# Fitting a helical minibinder to an Hpt domain

The surface covered by this binder lay mostly across the helices of an Hpt domain-containing protein from a Bacteroidota bacterium. It combined a patch of aromatic and aliphatic side chains with an acidic edge that ran into a short loop. All structures and outcomes here were computed rather than measured, so real binding may differ.

Target sequence: MSLPRKSRKGYYDLKYVLQVAGTDEGFVLEMVKYFVQNTPVVLQRLKKYCREENWNDLAAEAHKFAPGLSFLGITVLEEKIRRVEDCATEGARHESLPRLVEEIDKTGNEVVNVLKQDFSLE

Starting minibinder, 87 residues: SEKEKELEKEVEEKLKELEEEIKEVKKYVKENGGLESEAGKKFLELVAANASQVANAAKSGMALEQIILLINSQIRQLKHFLKELKQ

The target's nonpolar patch included V20, F27, M31, Y34, P67 and F71, while D24 and E30 supplied negative charge. The binder met this surface mainly through helix 3, from E65 to H80, with additional contacts from Q53 and S60 in helix 2 and M62 in the connecting loop. Each candidate was made from the best design so far, the incumbent, and compared with it.

## 1. K30→E/L69→I

Predicted binding was stronger with K30→E/L69→I, and this candidate became the incumbent. In helix 3, the binder's L69 had rested against target E30 and M31. Isoleucine kept those neighbours and also reached the rings of F27 and Y34. Elsewhere, binder R76 settled against target D24, while binder S60 left target P67.

Isoleucine branches closer to the backbone than leucine, and that shape may have suited the patch better. Position 30, in binder helix 1, had no stable target contact before or after. Position 69 was therefore the likelier contributor, although the swaps were not tested separately.

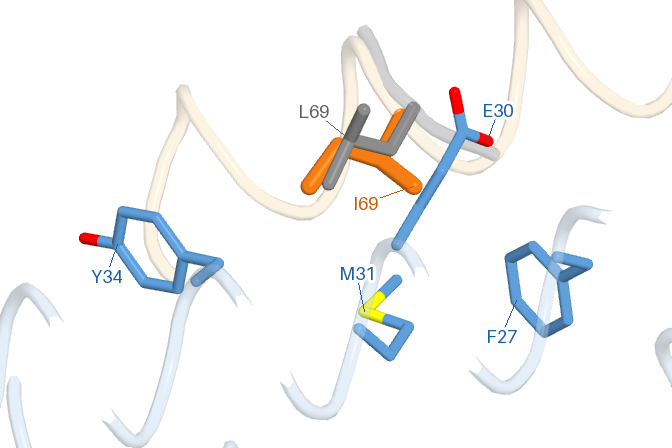
L69→I is shown with the old side chain in gray, the new one in orange, and target F27, E30, M31 and Y34 in blue. These views use one predicted model apiece and draw its polar contacts as dashes; a bond that most other predictions lack is treated as absent in the text.

## 2. A58→L/H80→F

The pair A58→L/H80→F brought a large predicted loss and was discarded. Binder A58, in helix 2, had made no lasting contact with the target, whereas H80, in helix 3, had touched the target's loop residue T23.

The candidate could not be placed reliably on the target, so there were no new contacts to interpret. Phenylalanine may have been a poor substitute for a polar ring beside the loop, or the bulkier leucine may have disturbed the binder's own packing.

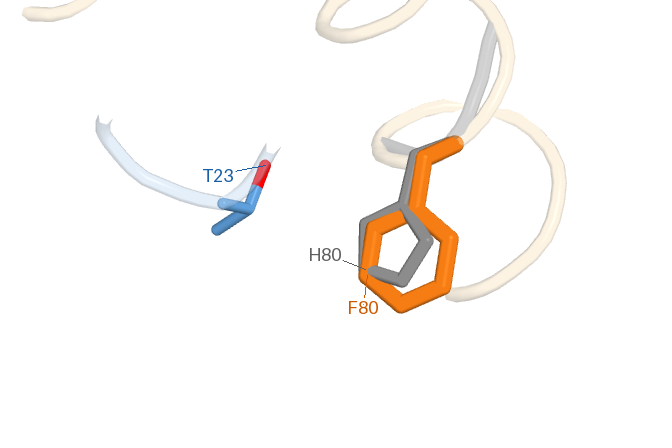
H80→F is overlaid on the incumbent's pose beside target T23.

## 3. E65→Q/R76→Y

With E65→Q/R76→Y, predicted affinity decreased sharply, and the incumbent stayed. Both swaps removed charges from helix 3. Binder E65 had lain against target Y34 and hydrogen-bonded to it, while R76 had formed salt bridges with target D24 and E30.

No dependable binding arrangement emerged. Tyrosine cannot replace arginine's positive charge between acidic side chains, which offered a plausible explanation, but the glutamine could also have contributed.

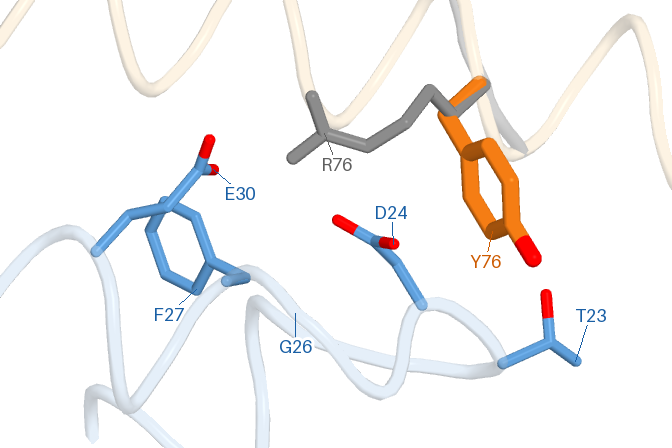
R76→Y is superimposed on the incumbent's pose near target T23, D24, F27 and E30.

## 4. N50→H/K59→N

The candidate carrying N50→H/K59→N was expected to be a stronger binder, and both swaps were carried forward. These positions sat in binder helix 2, and neither engaged the target consistently with its old or new side chain. The contacts did not explain the improvement, although an indirect effect on the binder's shape or charge was possible.

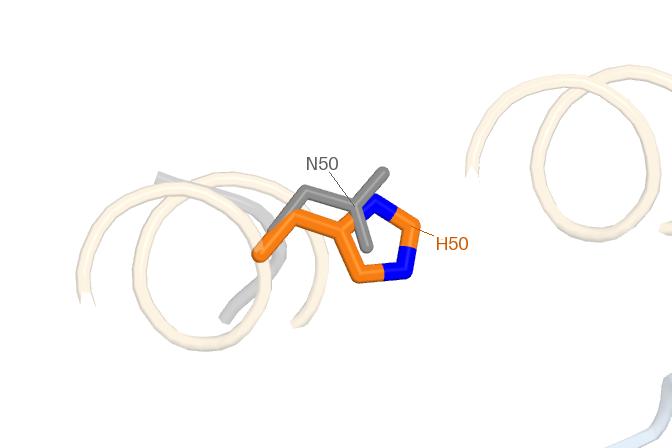
N50→H is shown in close-up, with no target residue near enough to be drawn.

## 5. L70→R/Q77→L

Together, L70→R/Q77→L were predicted to be very harmful, and neither was kept. In helix 3, binder L70 had leaned on target F27. Binder Q77 had touched target D24 and hydrogen-bonded to the backbone of V20 and A21.

The candidate's position on the target was uncertain, but chemistry suggested a problem with each swap. Arginine brought a charge to a nonpolar contact, and leucine's side chain could not form the hydrogen bonds that glutamine had made.

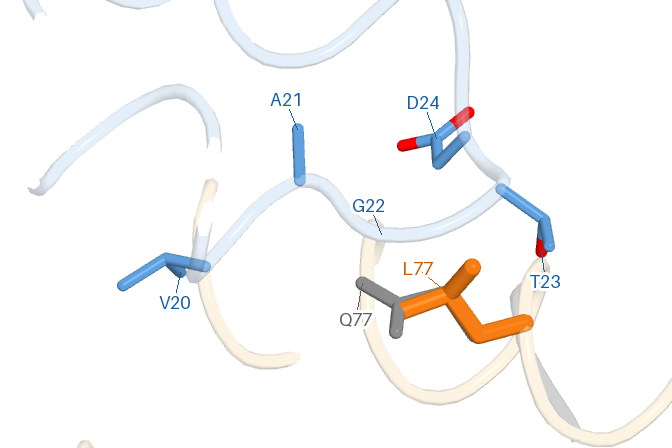
Q77→L is laid onto the incumbent's pose beside target V20 through D24.

## 6. A63→E/L70→F

Predicted binding was much weaker after A63→E/L70→F, so the incumbent remained. In the binder's loop, A63 had touched target Y34. Glutamate kept that contact, added a hydrogen bond to Y34 and reached target K64. In helix 3, phenylalanine extended position 70 from target F27 to V20, M31 and F71 as well.

A wider set of contacts thus did not make a better design. The rigid ring may have crowded the interface, or the glutamate may have paid a cost for shedding water, but the contacts alone did not reveal the cause.

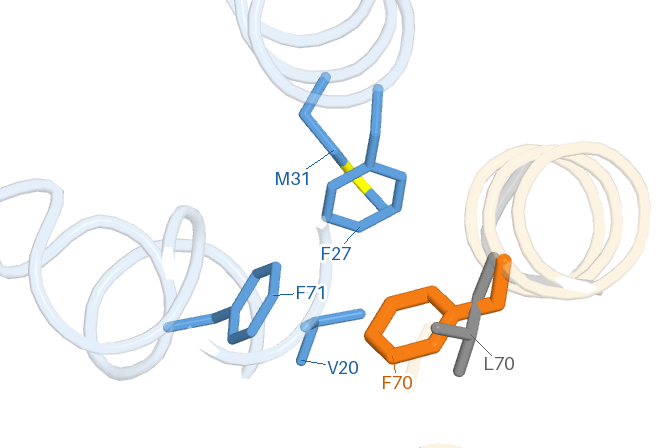
L70→F appears among target V20, F27, M31 and F71.

## 7. E65→I

On its own, E65→I caused a large predicted loss and was dropped. Isoleucine lay against target Y34 as glutamate had done. Farther along helix 3, however, binder R76 and Q77 lost their packing against target D24.

This single swap showed that touching the tyrosine was not all that mattered at position 65. Glutamate's charge or flexibility may have helped seat the helix, with consequences several turns away.

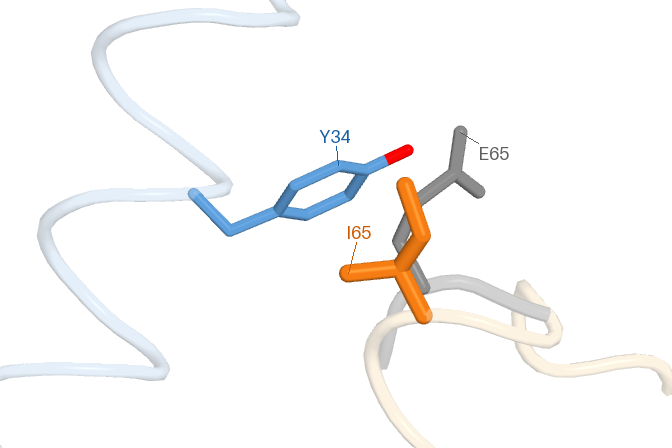
E65→I is shown next to target Y34.

## 8. S73→N

Predicted affinity decreased steeply with S73→N, and serine was retained. From the middle of helix 3, binder S73 had hydrogen-bonded to target D24 and touched F27. Asparagine still met F27 but bonded to the backbone of target V20 instead. Binder R76 and Q77 lost their packing against D24, and H80 lost target T23.

The larger side chain may have nudged this end of the helix away from the target's loop. The identity of the hydrogen-bond partner, and the spacing it allowed, seemed to matter more than simply having a bond.

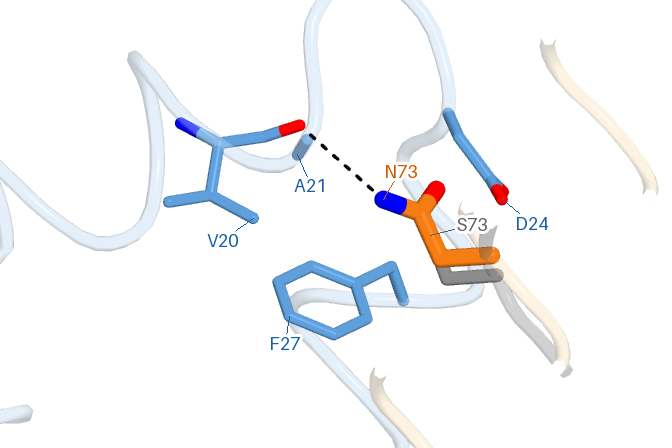
S73→N is drawn with target V20, A21, D24 and F27.

## 9. E65→L/I69→M

The E65→L/I69→M candidate was expected to be a far weaker binder and was set aside. In the incumbent, binder E65 had contacted target Y34, and I69 had nestled against target F27, E30 and M31. The new complex was too uncertain to interpret.

As in candidate 7, a nonpolar residue had replaced the glutamate, which might have been enough to explain the result. Whether flexible methionine also fitted less well than isoleucine could not be separated from that effect.

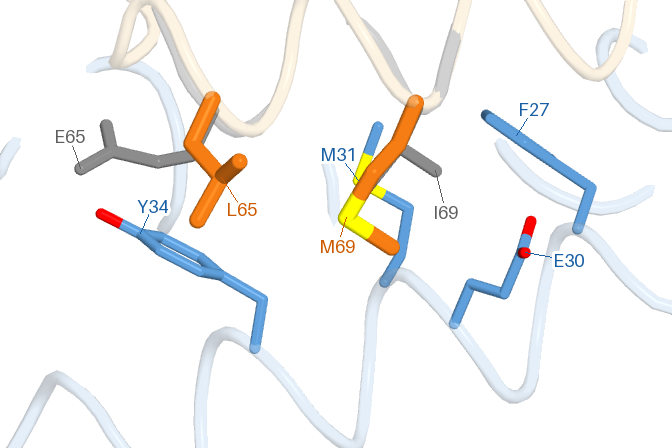
E65→L/I69→M is overlaid on the incumbent's pose with target F27, E30, M31 and Y34.

## 10. L70→V

The swap L70→V was predicted to be harmless, but it offered no clear advantage and the incumbent kept leucine. Valine preserved the contact with target F27, and neighbouring binder I69 picked up target Y34, a contact that came and went between designs.

Position 70 therefore tolerated a smaller aliphatic side chain. Alongside the paired arginine and phenylalanine swaps, this suggested a preference for nonpolar residues of modest size.

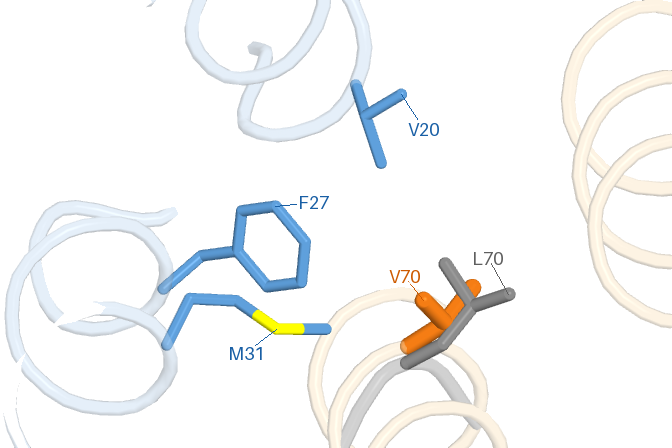
L70→V appears beside target V20, F27 and M31.

## 11. Q53→N/Q66→R

A large predicted loss followed Q53→N/Q66→R, leaving the incumbent in place. Binder Q53, in helix 2, had touched target V20, while Q66, in helix 3, had lain against target M31 and Y34.

No trustworthy placement was found for the candidate. The shorter asparagine might have fallen short of V20, and arginine would have brought a charge into largely nonpolar surroundings. Either swap could have been responsible.

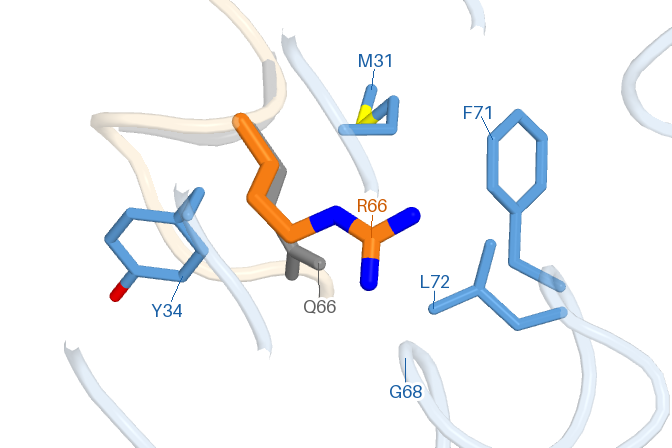
Q66→R is superimposed on the incumbent's pose among target M31, Y34, G68, F71 and L72.

## 12. Q66→M

Predicted affinity increased with Q66→M, and this candidate became the incumbent. Methionine retained glutamine's contacts with target M31 and Y34 and also reached G68.

The two side chains have similar reach, but methionine has no amide in need of hydrogen-bond partners. It probably cost less to bury here, and its flexibility may have let it use the room beside the target's glycine. Because the swap came alone, the predicted gain could be assigned to it.

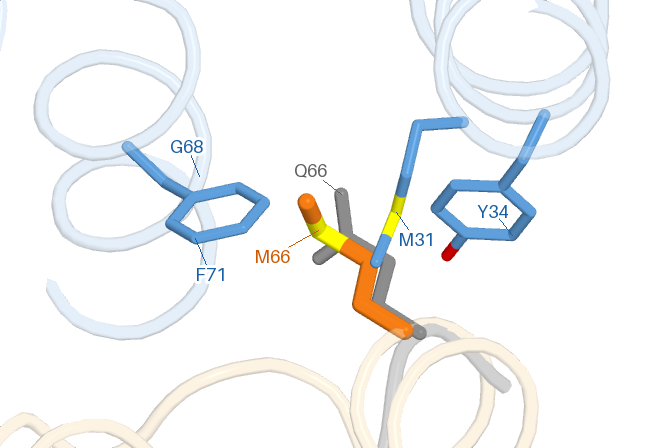
Q66→M is shown with target M31, Y34, G68 and F71.

## 13. I69→T/Q77→E

The combination I69→T/Q77→E was predicted to be severely harmful and was not adopted. Binder I69 had covered target F27, E30, M31 and Y34, while Q77 had hydrogen-bonded to the backbone of target V20 and A21. How the candidate sat on the target remained unresolved.

Threonine kept isoleucine's branching but offered less nonpolar surface. Glutamate kept glutamine's shape but, when charged, cannot donate hydrogen bonds, and it may also have been repelled by target D24.

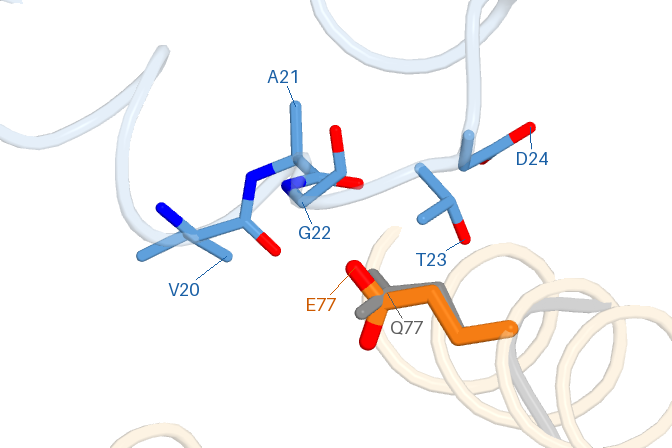
Q77→E is laid onto the incumbent's pose near target V20 through D24.

## 14. E65→M/Q77→Y

For E65→M/Q77→Y, predicted binding was weaker, and the incumbent held. Methionine maintained position 65's contact with target Y34. Tyrosine at 77 found no stable partner, giving up glutamine's bonds to the target backbone and its contact with D24. Binder S60, R76 and H80 also lost their packing against target P67, D24 and T23, respectively.

Losing the backbone bonds may have loosened the interface. Position 65 had already proved sensitive on its own, however, so the tyrosine could not take all the blame.

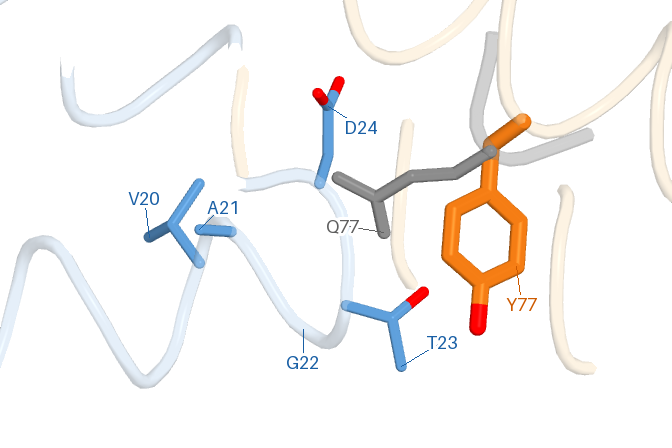
Q77→Y is drawn alongside target V20 through D24.

## 15. M66→W/Q77→V

The swaps M66→W/Q77→V produced a predicted loss and were not carried forward. Tryptophan kept methionine's contacts and spread onto target F35, F71 and L72. Valine still touched target D24 but lacked the hydrogen bonds to V20 and A21. Target P67 now met binder M62 in place of S60.

The broader nonpolar contact may have failed to repay the lost bonds, or the large ring may itself have shifted the binder. Tryptophan's own effect remained unknown.

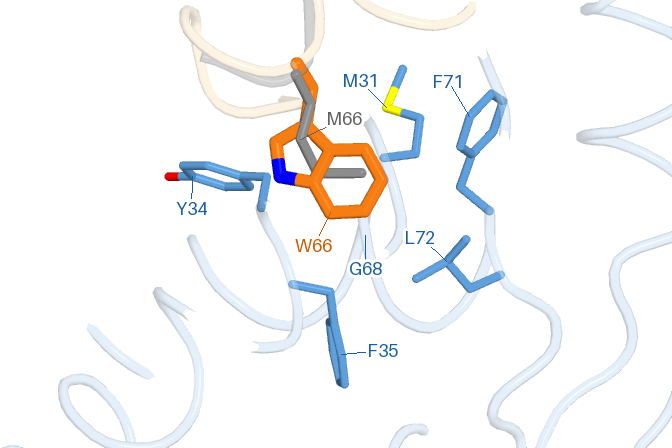
M66→W appears among target M31, Y34, F35, G68, F71 and L72.

## 16. R76→D

Predicted affinity decreased with R76→D, so arginine stayed. Binder R76 had formed salt bridges with target D24 and E30. Aspartate lost these and placed a negative charge close to D24. Binder Q77 also lost its contact with D24, and S60 came away from target P67.

Attraction had apparently given way to repulsion. This isolated swap supported a role for a long, positive side chain at the acidic edge, consistent with candidate 3.

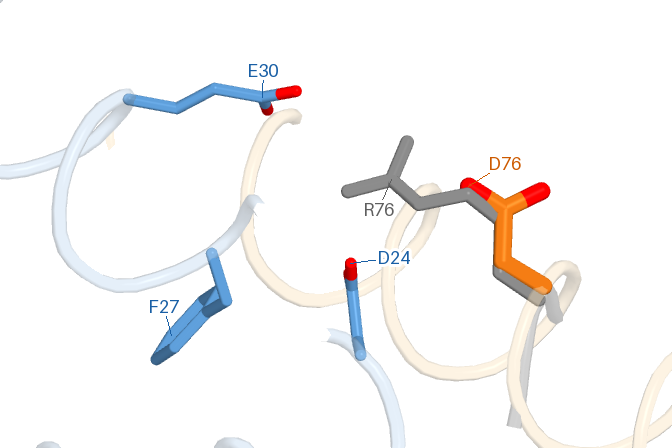
R76→D is shown with target D24, F27 and E30.

## 17. I69→G/Q77→E

With I69→G/Q77→E, the candidate was expected to be a much weaker binder, and it was rejected. No reliable bound structure was obtained. Glycine removed the side chain that had covered target F27, E30, M31 and Y34, and it also tends to destabilize helices. Glutamate again replaced the amide that had bonded to the target backbone.

Because candidate 13 shared Q77→E, neither result established how much the smaller residue at position 69 mattered.

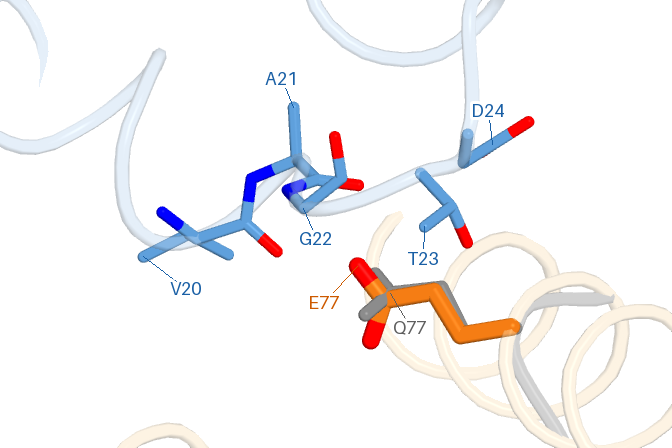
Q77→E is overlaid on the incumbent's pose beside target V20, A21, G22, T23 and D24.

## The resulting design and the target's preferences

Candidate 12 was the best design overall. It carried K30→E/N50→H/K59→N/Q66→M/L69→I, its interface was modelled with confidence, and its predicted binding was far stronger than that of the starting design.

Final sequence: SEKEKELEKEVEEKLKELEEEIKEVKKYVEENGGLESEAGKKFLELVAAHASQVANAANSGMALEMIIILINSQIRQLKHFLKELKQ

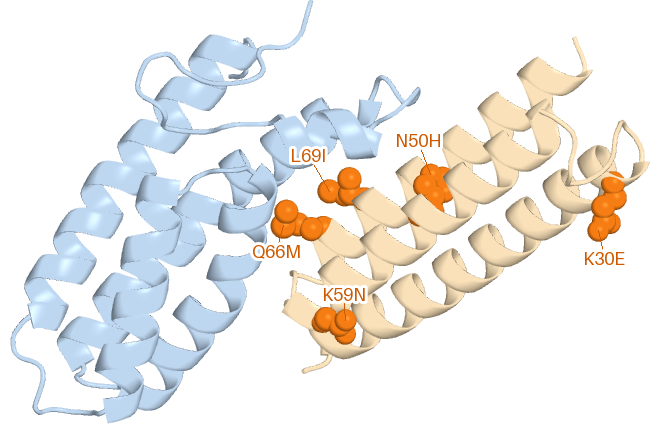
The whole final complex is shown with the target in pale blue, the binder in pale orange, and side chains that differ from the start as orange spheres.

The predictions favored an interface carried by binder helix 3, with medium-sized nonpolar side chains over the target's hydrophobic patch. These were methionine at 66 against M31, Y34 and G68, isoleucine at 69 against F27 and its neighbours, and leucine or valine at 70 against F27. Binder Q53, S60, M62 and H80 supplied the surrounding contacts.

Around that core, the predictions favored specific polar residues: glutamate at 65 beside target Y34, a small serine at 73 bonding to D24, arginine at 76 pairing with D24 and E30, and glutamine at 77 bonding to the backbone of V20 and A21. Single swaps supported the choices at 65, 66, 70, 73 and 76, whereas the evidence at 69 and 77 came only from pairs.

The changes to avoid, on these predictions, were making position 65 nonpolar, enlarging 73 and reversing the charge at 76. Less certainly, they included replacing the amide at 77, putting a charge at 66 or 70, and placing an aromatic ring at 70. Broader contact with this target was no advantage in itself, and the favored design matched the nonpolar patch while keeping its polar links to the acidic edge.